Q: The target is a PerC family transcriptional regulator from Enterobacterales.

Target sequence: MMVEDEVAQKLEAAGLWRRAASRWLDVMQHHALMDQQRDRIRQHRKYCLSCTKPKLDVTKIMRAVKAAQE

Starting binder: SRRLMKLLRKVKRLLDANSRLEDDPRLPSNAALQRMIRAFKRTIRMAKAFIADPRNSPYARAVMRHVLAYLEKTLRELQEEARIMYGTQ

This is the structural model for those sequences.
Amino acid sequence: MMVEDEVAQKLEAAGLWRRAASRWLDVMQHHALMDQQRDRIRQHRKYCLSCTKPKLDVTKIMRAVKAAQE
Amino acid sequence: SRRLMKLLRKVKRLLDANSRLEDDPRLPSNAALQRMIRAFKRTIRMAKAFIADPRNSPYARAVMRHVLAYLEKTLRELQEEARIMYGTQ
């Protein structure tokens, strides 16, 4: 049985995949869910996380800047 | 470029703080989102001033332009999140 959440769906539609994944964790904590429902949410959350793009690696940029000065 | 590294460290602290907020299983409050939005706006102003300052080398300004683009994209995402969750900007 599928659990629906309008906020998570809006976040997903906007491409805010990490925020949507966090929202699904909150949904699991707010509802008395059956094991099957909880497993589907975990699986869907994994999908959300797979859609995220890499974050900017400032540490790598700083290393490159230091190397360029030497 | 001591000025470039100083600003990059500030950007790193900001992005690390945003990552902690983003990865927290608890949903952020509107106040937390607005505080983060204000911090991004302040840092974007600093990045723009850095880029506009002719004392900074072309290389340093190019690095900061790359960083600025990411900051602006992230700010837009935070504002959209606030709108979706709380109806705010």

A: All structures and binding changes discussed here are computed predictions, not laboratory measurements.

Q: What does L8V/N18D do to the starting binder?

A: Predicted affinity decreases. In helix 1, Leu8 lies against the target's Val58, Ile61 and Met62, while the shorter valine reaches only Met62. Asp18 turns a hydrogen bond with target Arg19 into a salt bridge. Elsewhere, binder Tyr70 loses its hydrogen bond to the backbone of target Leu56. Thinner packing may be the cost, though the mutations aren't separated. The start remains the working design.

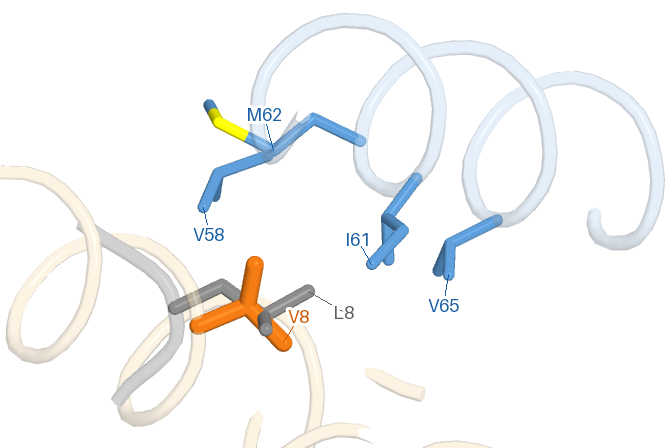
L8V near target Val58, Ile61, Met62 and Val65, with the old side chain gray, the new one orange and target residues blue. Here and below, any dashes link polar atoms that lie close in one sampled model; the text follows the consensus of the predictions, so the two can differ.

Q: How about M5Q/V67I?

A: Predicted affinity is about the same, so neither mutation is kept. Met5 rests on the target's Met62, Val65 and Lys66, whereas glutamine hydrogen-bonds to the Met62 backbone. In helix 3, Ile67 only grazes target Leu56, where valine packs. The new bond may offset the lost packing.

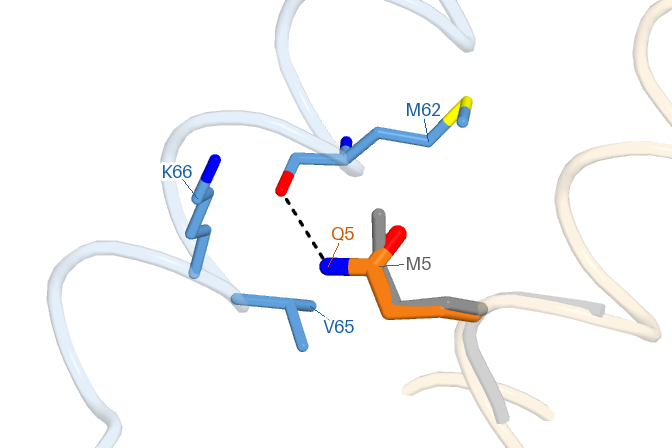
M5Q beside target Met62, Val65 and Lys66.

Q: And S1K, at the binder's N-terminus?

A: It is disfavored by the calculation. Serine and lysine both merely brush target Gln69, so the local contacts don't explain it, although the binder's Tyr70 hydrogen bond again disappears.

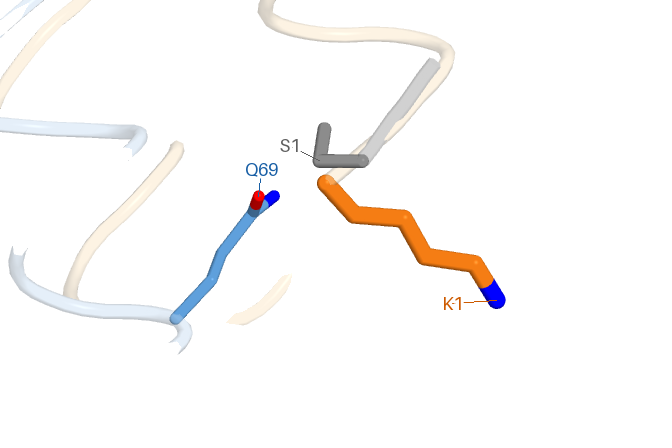
S1K next to target Gln69.

Q: What happens with M5I/R9L?

A: The variant comes out level and is set aside. Ile5 covers the same target residues as methionine, and Leu9 leans on target Met62 as arginine does. This patch seems to accept different nonpolar shapes.

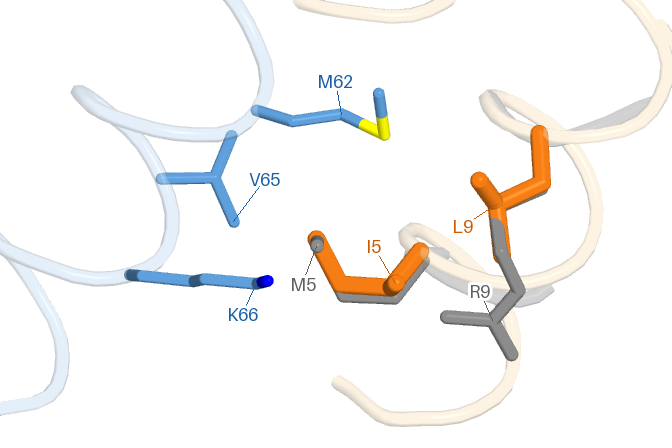
M5I/R9L facing target Met62, Val65 and Lys66.

Q: What about D16E/N18E, which lengthens both side chains?

A: Little change in affinity is expected. Binder position 16 has no stable target contact either way. Glu18 gives up the hydrogen bond to target Arg19, while binder Lys12 gains one to target Thr59, so the Asn18 bond looks dispensable or compensated. The working design stays.

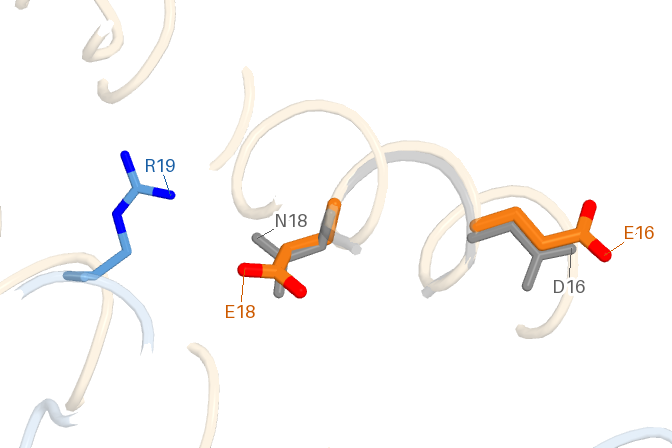
D16E/N18E with target Arg19.

Q: How does Y70M fare in helix 3?

A: It is predicted to destabilize the complex. Tyr70 sits against the target's loop residues Lys55 and Leu56 and hydrogen-bonds to the Leu56 backbone. Methionine, lacking the ring and hydroxyl, keeps only the Leu56 packing. As a lone mutation, this points directly to the tyrosine's value.

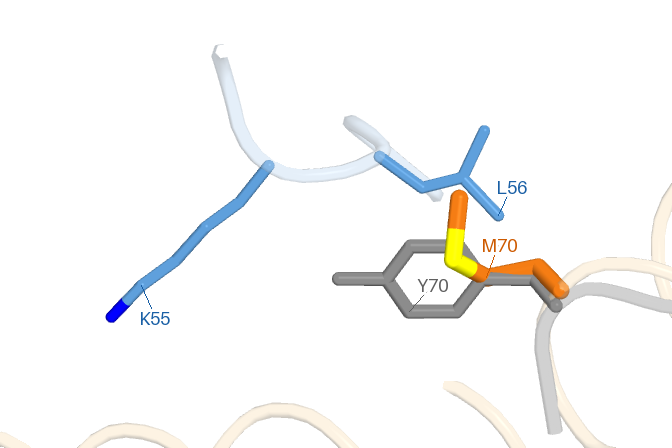
Y70M by target Lys55 and Leu56.

Q: And L8M?

A: The calculation has no clear preference, and leucine stays. Met8 loses target Val58 but retains Ile61 and Met62. Since valine here misses Ile61, reaching that residue may be what matters.

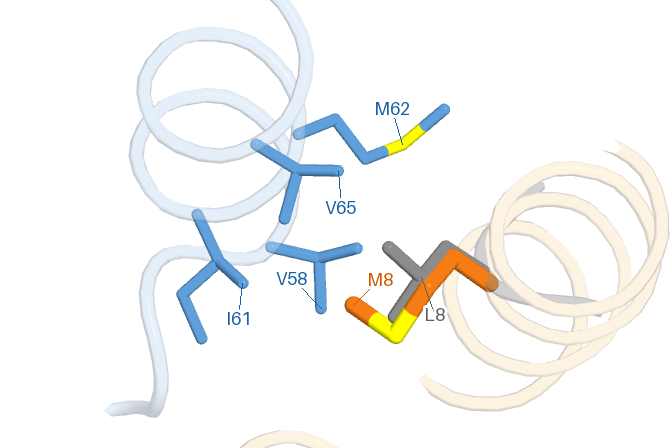
L8M among target Val58, Ile61, Met62 and Val65.

Q: What comes of E22D/I84M?

A: It comes out behind in the prediction. Asp22 adds salt bridges to the target's Arg18 and Arg19 but no longer packs against Arg19. Met84 moves from target Lys10 and Leu11 to Ala14, and the binder's Asn18 and Tyr70 lose their hydrogen bonds. Either mutation could be responsible, and the extra charge pairs apparently don't compensate.

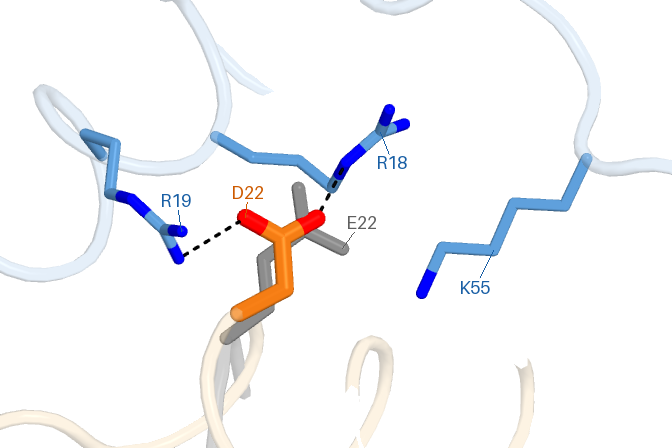
E22D with target Arg18, Arg19 and Lys55.

Q: What does L4V/I84D give?

A: It is expected to reduce affinity. Val4 scarcely reaches target Val65, which leucine packs against. Asp84 loses isoleucine's packing with target Lys10 and Leu11, and binder Glu80 leaves target Leu16. Both mutations remove nonpolar contact, a plausible cause.

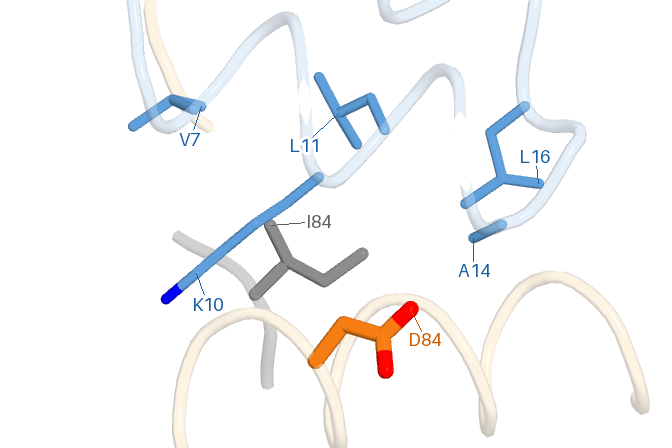
I84D near target Val7, Lys10, Leu11, Ala14 and Leu16.

Q: And V63A?

A: Predicted affinity holds steady, and the mutation isn't carried forward. Alanine gives up valine's contact with target Val65, suggesting that this contact contributes little.

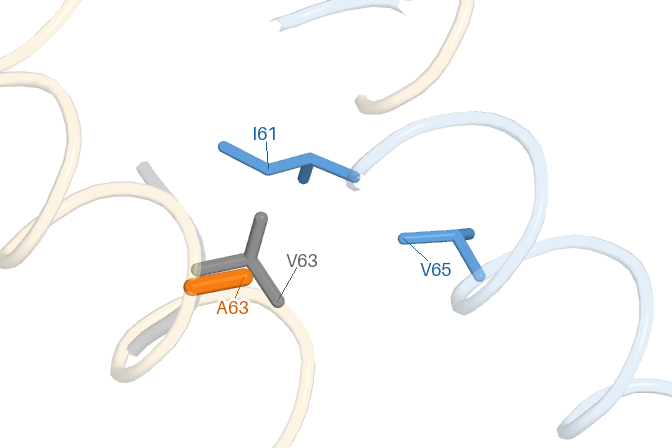
V63A opposite target Ile61 and Val65.

Q: How about L21M?

A: It is neutral in the calculation, so leucine remains. Both side chains only skim target Arg19, and exchanging one nonpolar group for another adds no interaction.

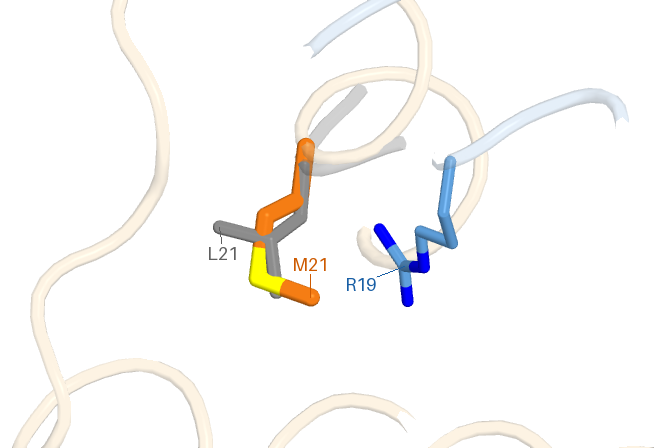
L21M beside target Arg19.

Q: What does E81T do?

A: Predicted affinity increases, and this becomes the working design. In helix 3, Glu81 packs against target Arg19 and forms a salt bridge with it, while threonine keeps only the packing. Binder Leu27 gains contact with target Ser22, but that also occurs in variants with no benefit. The contacts leave the gain unexplained; perhaps a compact, uncharged residue fits more easily.

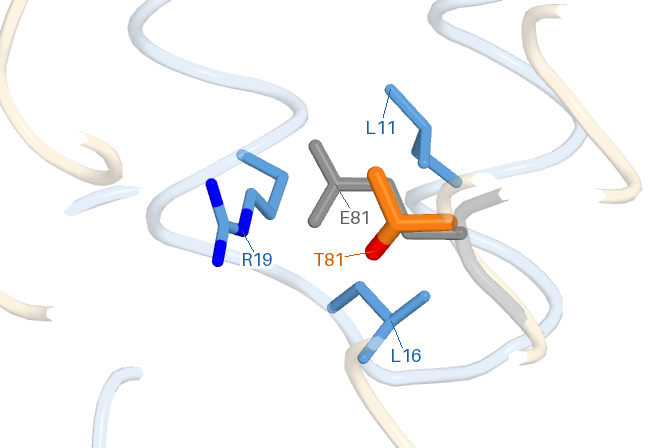
E81T among target Leu11, Leu16 and Arg19.

Q: On that background, what about Y70L/I84S?

A: The calculation strongly disfavors it. Leu70 still touches target Leu56 but loses the backbone hydrogen bond and the Lys55 contact. The small, polar Ser84 leaves target Lys10 and Leu11. The binder also shifts its position, and new hydrogen bonds to target Arg19 and Ser22 don't rescue it. Weakening both helix 3 sites together may loosen its hold.

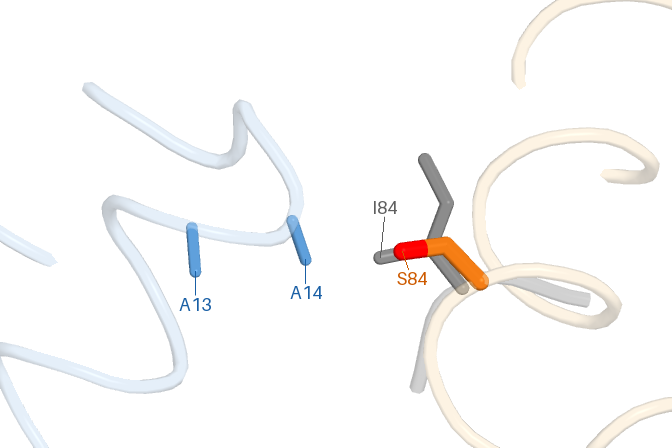
I84S near target Ala13 and Ala14, with the old binder overlaid on the new pose.

Q: And S1H/M5F?

A: It roughly ties with the working design in the prediction and isn't kept. Ser1 now hydrogen-bonds to target Gln69; histidine drops that bond and lies against Val65 and Gln69. Phe5 covers the same target residues as methionine, again suggesting a tolerant site.

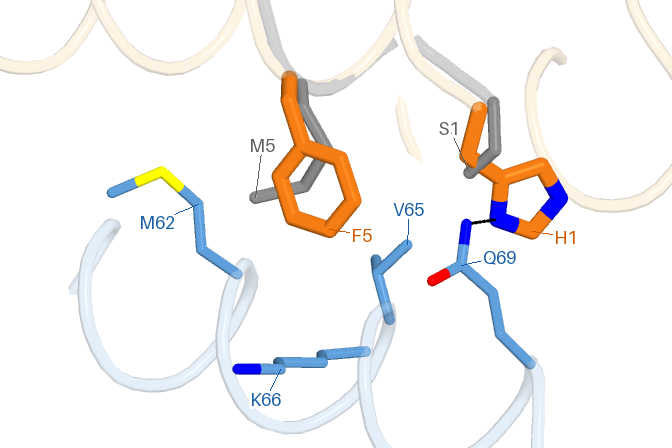
S1H/M5F along target Met62, Val65, Lys66 and Gln69.

Q: Where does S19Q/E77Y land?

A: It comes out behind in the prediction. Gln19 touches target Lys55 without serine's hydrogen bond, while Tyr77 rests on target Leu16 as glutamate does. The missing bond is a possible cause, but so is the bulkier, uncharged residue at 77.

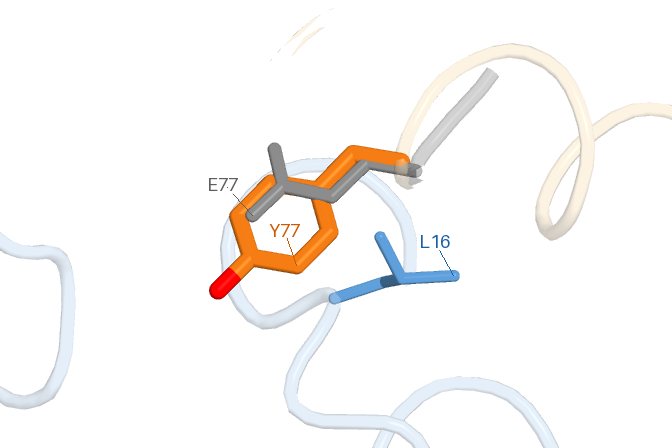
E77Y against target Leu16.

Q: What about L27F/I84M?

A: Predicted affinity decreases sharply. In the binder's loop, Leu27 contacts target Ser22, Arg23 and Asp26; phenylalanine keeps Arg23 and reaches Leu11 instead. Met84 retains target Lys10 and Leu11 and adds Ala14, yet the binder's Tyr70 hydrogen bond is lost. The new shapes may disturb how the binder seats, though neither can be blamed alone.

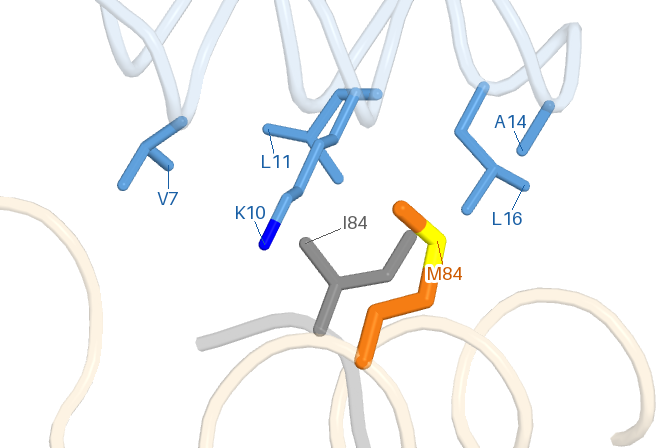
I84M near target Val7, Lys10, Leu11, Ala14 and Leu16.

Q: How does R9V/L78V fare?

A: It is favored by the calculation, and both mutations join E81T in the working design. Val9 has only a glancing contact with target Met62, where arginine packs. Binder position 78 hardly meets target Arg19 either way, and binder Leu15 loses target Leu56. These contacts don't account for the improvement.

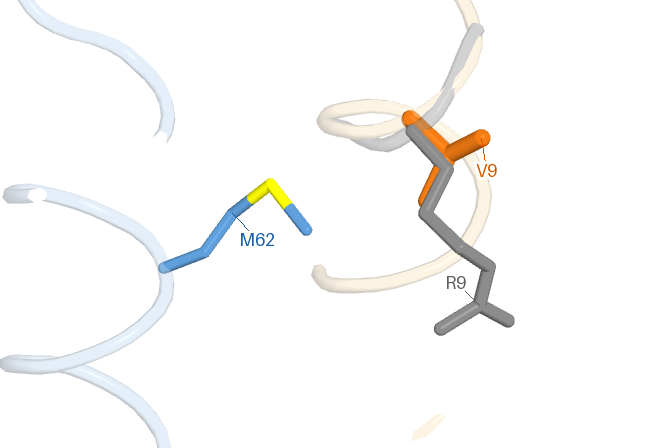
R9V beside target Met62.

Q: And L21Q/P28Y?

A: The pair is predicted to stabilize the complex and is kept. Leu21 and Pro28 only brush target Arg19, whereas Gln21 and Tyr28 both hydrogen-bond to it. The tyrosine also lies against target Arg19 and Ser22. Binder Leu27 loses its contacts, while Thr81 gains target Leu11 and Ile84 gains target Val7. Giving the arginine neutral hydrogen-bond acceptors probably helps, though each mutation's share is unknown.

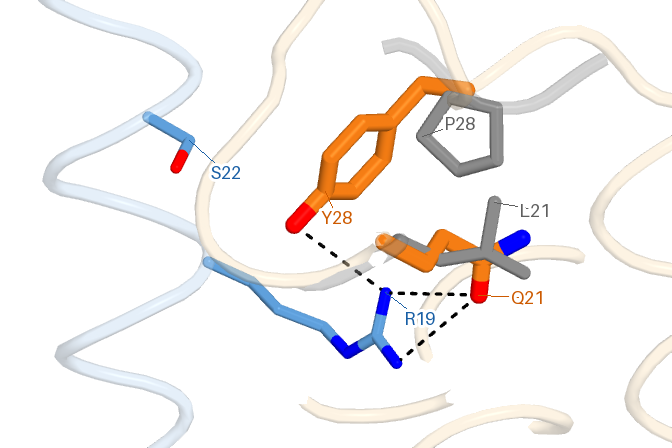
L21Q/P28Y around target Arg19 and Ser22.

Q: Which design is best overall?

A: The one carrying R9V/L21Q/P28Y/L78V/E81T. It comes out far ahead of the start in the prediction, with a confidently modelled interface.

Final binder: SRRLMKLLVKVKRLLDANSRQEDDPRLYSNAALQRMIRAFKRTIRMAKAFIADPRNSPYARAVMRHVLAYLEKTLREVQETARIMYGTQ

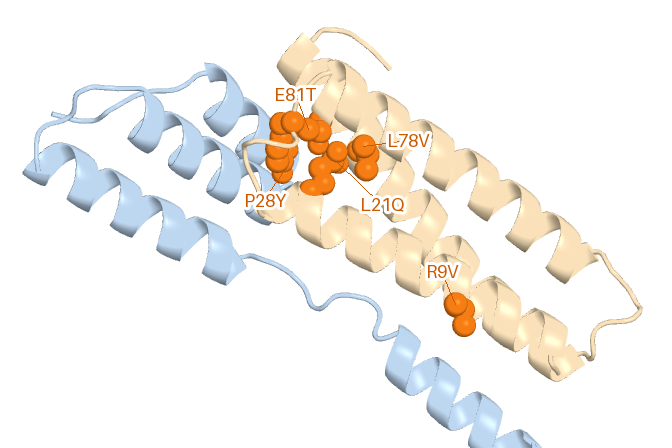
The whole final complex, with the target pale blue, the binder pale orange and side chains that differ from the start as orange spheres.

Q: What does this target want from a binder?

A: The predictions favor tyrosine at binder position 70, covering target Lys55 and Leu56 and bonding to the Leu56 backbone. Every variant that loses this bond falls behind. They also appear to favor isoleucine at 84, against target Val7, Lys10 and Leu11. Methionine, aspartate and serine there all occur in disfavored variants, though always with another mutation.

Along the target helix from Val58 to Val65, the preference seems to be nonpolar side chains with enough reach: leucine at binder position 4, and leucine or methionine at 8. Positions 5 and 63 are more forgiving.

Around target Arg19, the favored design places neutral polar Gln21, Tyr28 and Thr81, while Ser19 and Glu22 engage target Lys55. Its Val9 and Val78 are favored as a pair, for unclear reasons.

The predictions argue against lysine at binder position 1 and, less directly, against shortening 4, 8 or 22 or placing phenylalanine at 27. They give no support to adding salt bridges to target Arg19, where packing and neutral hydrogen bonds fare better.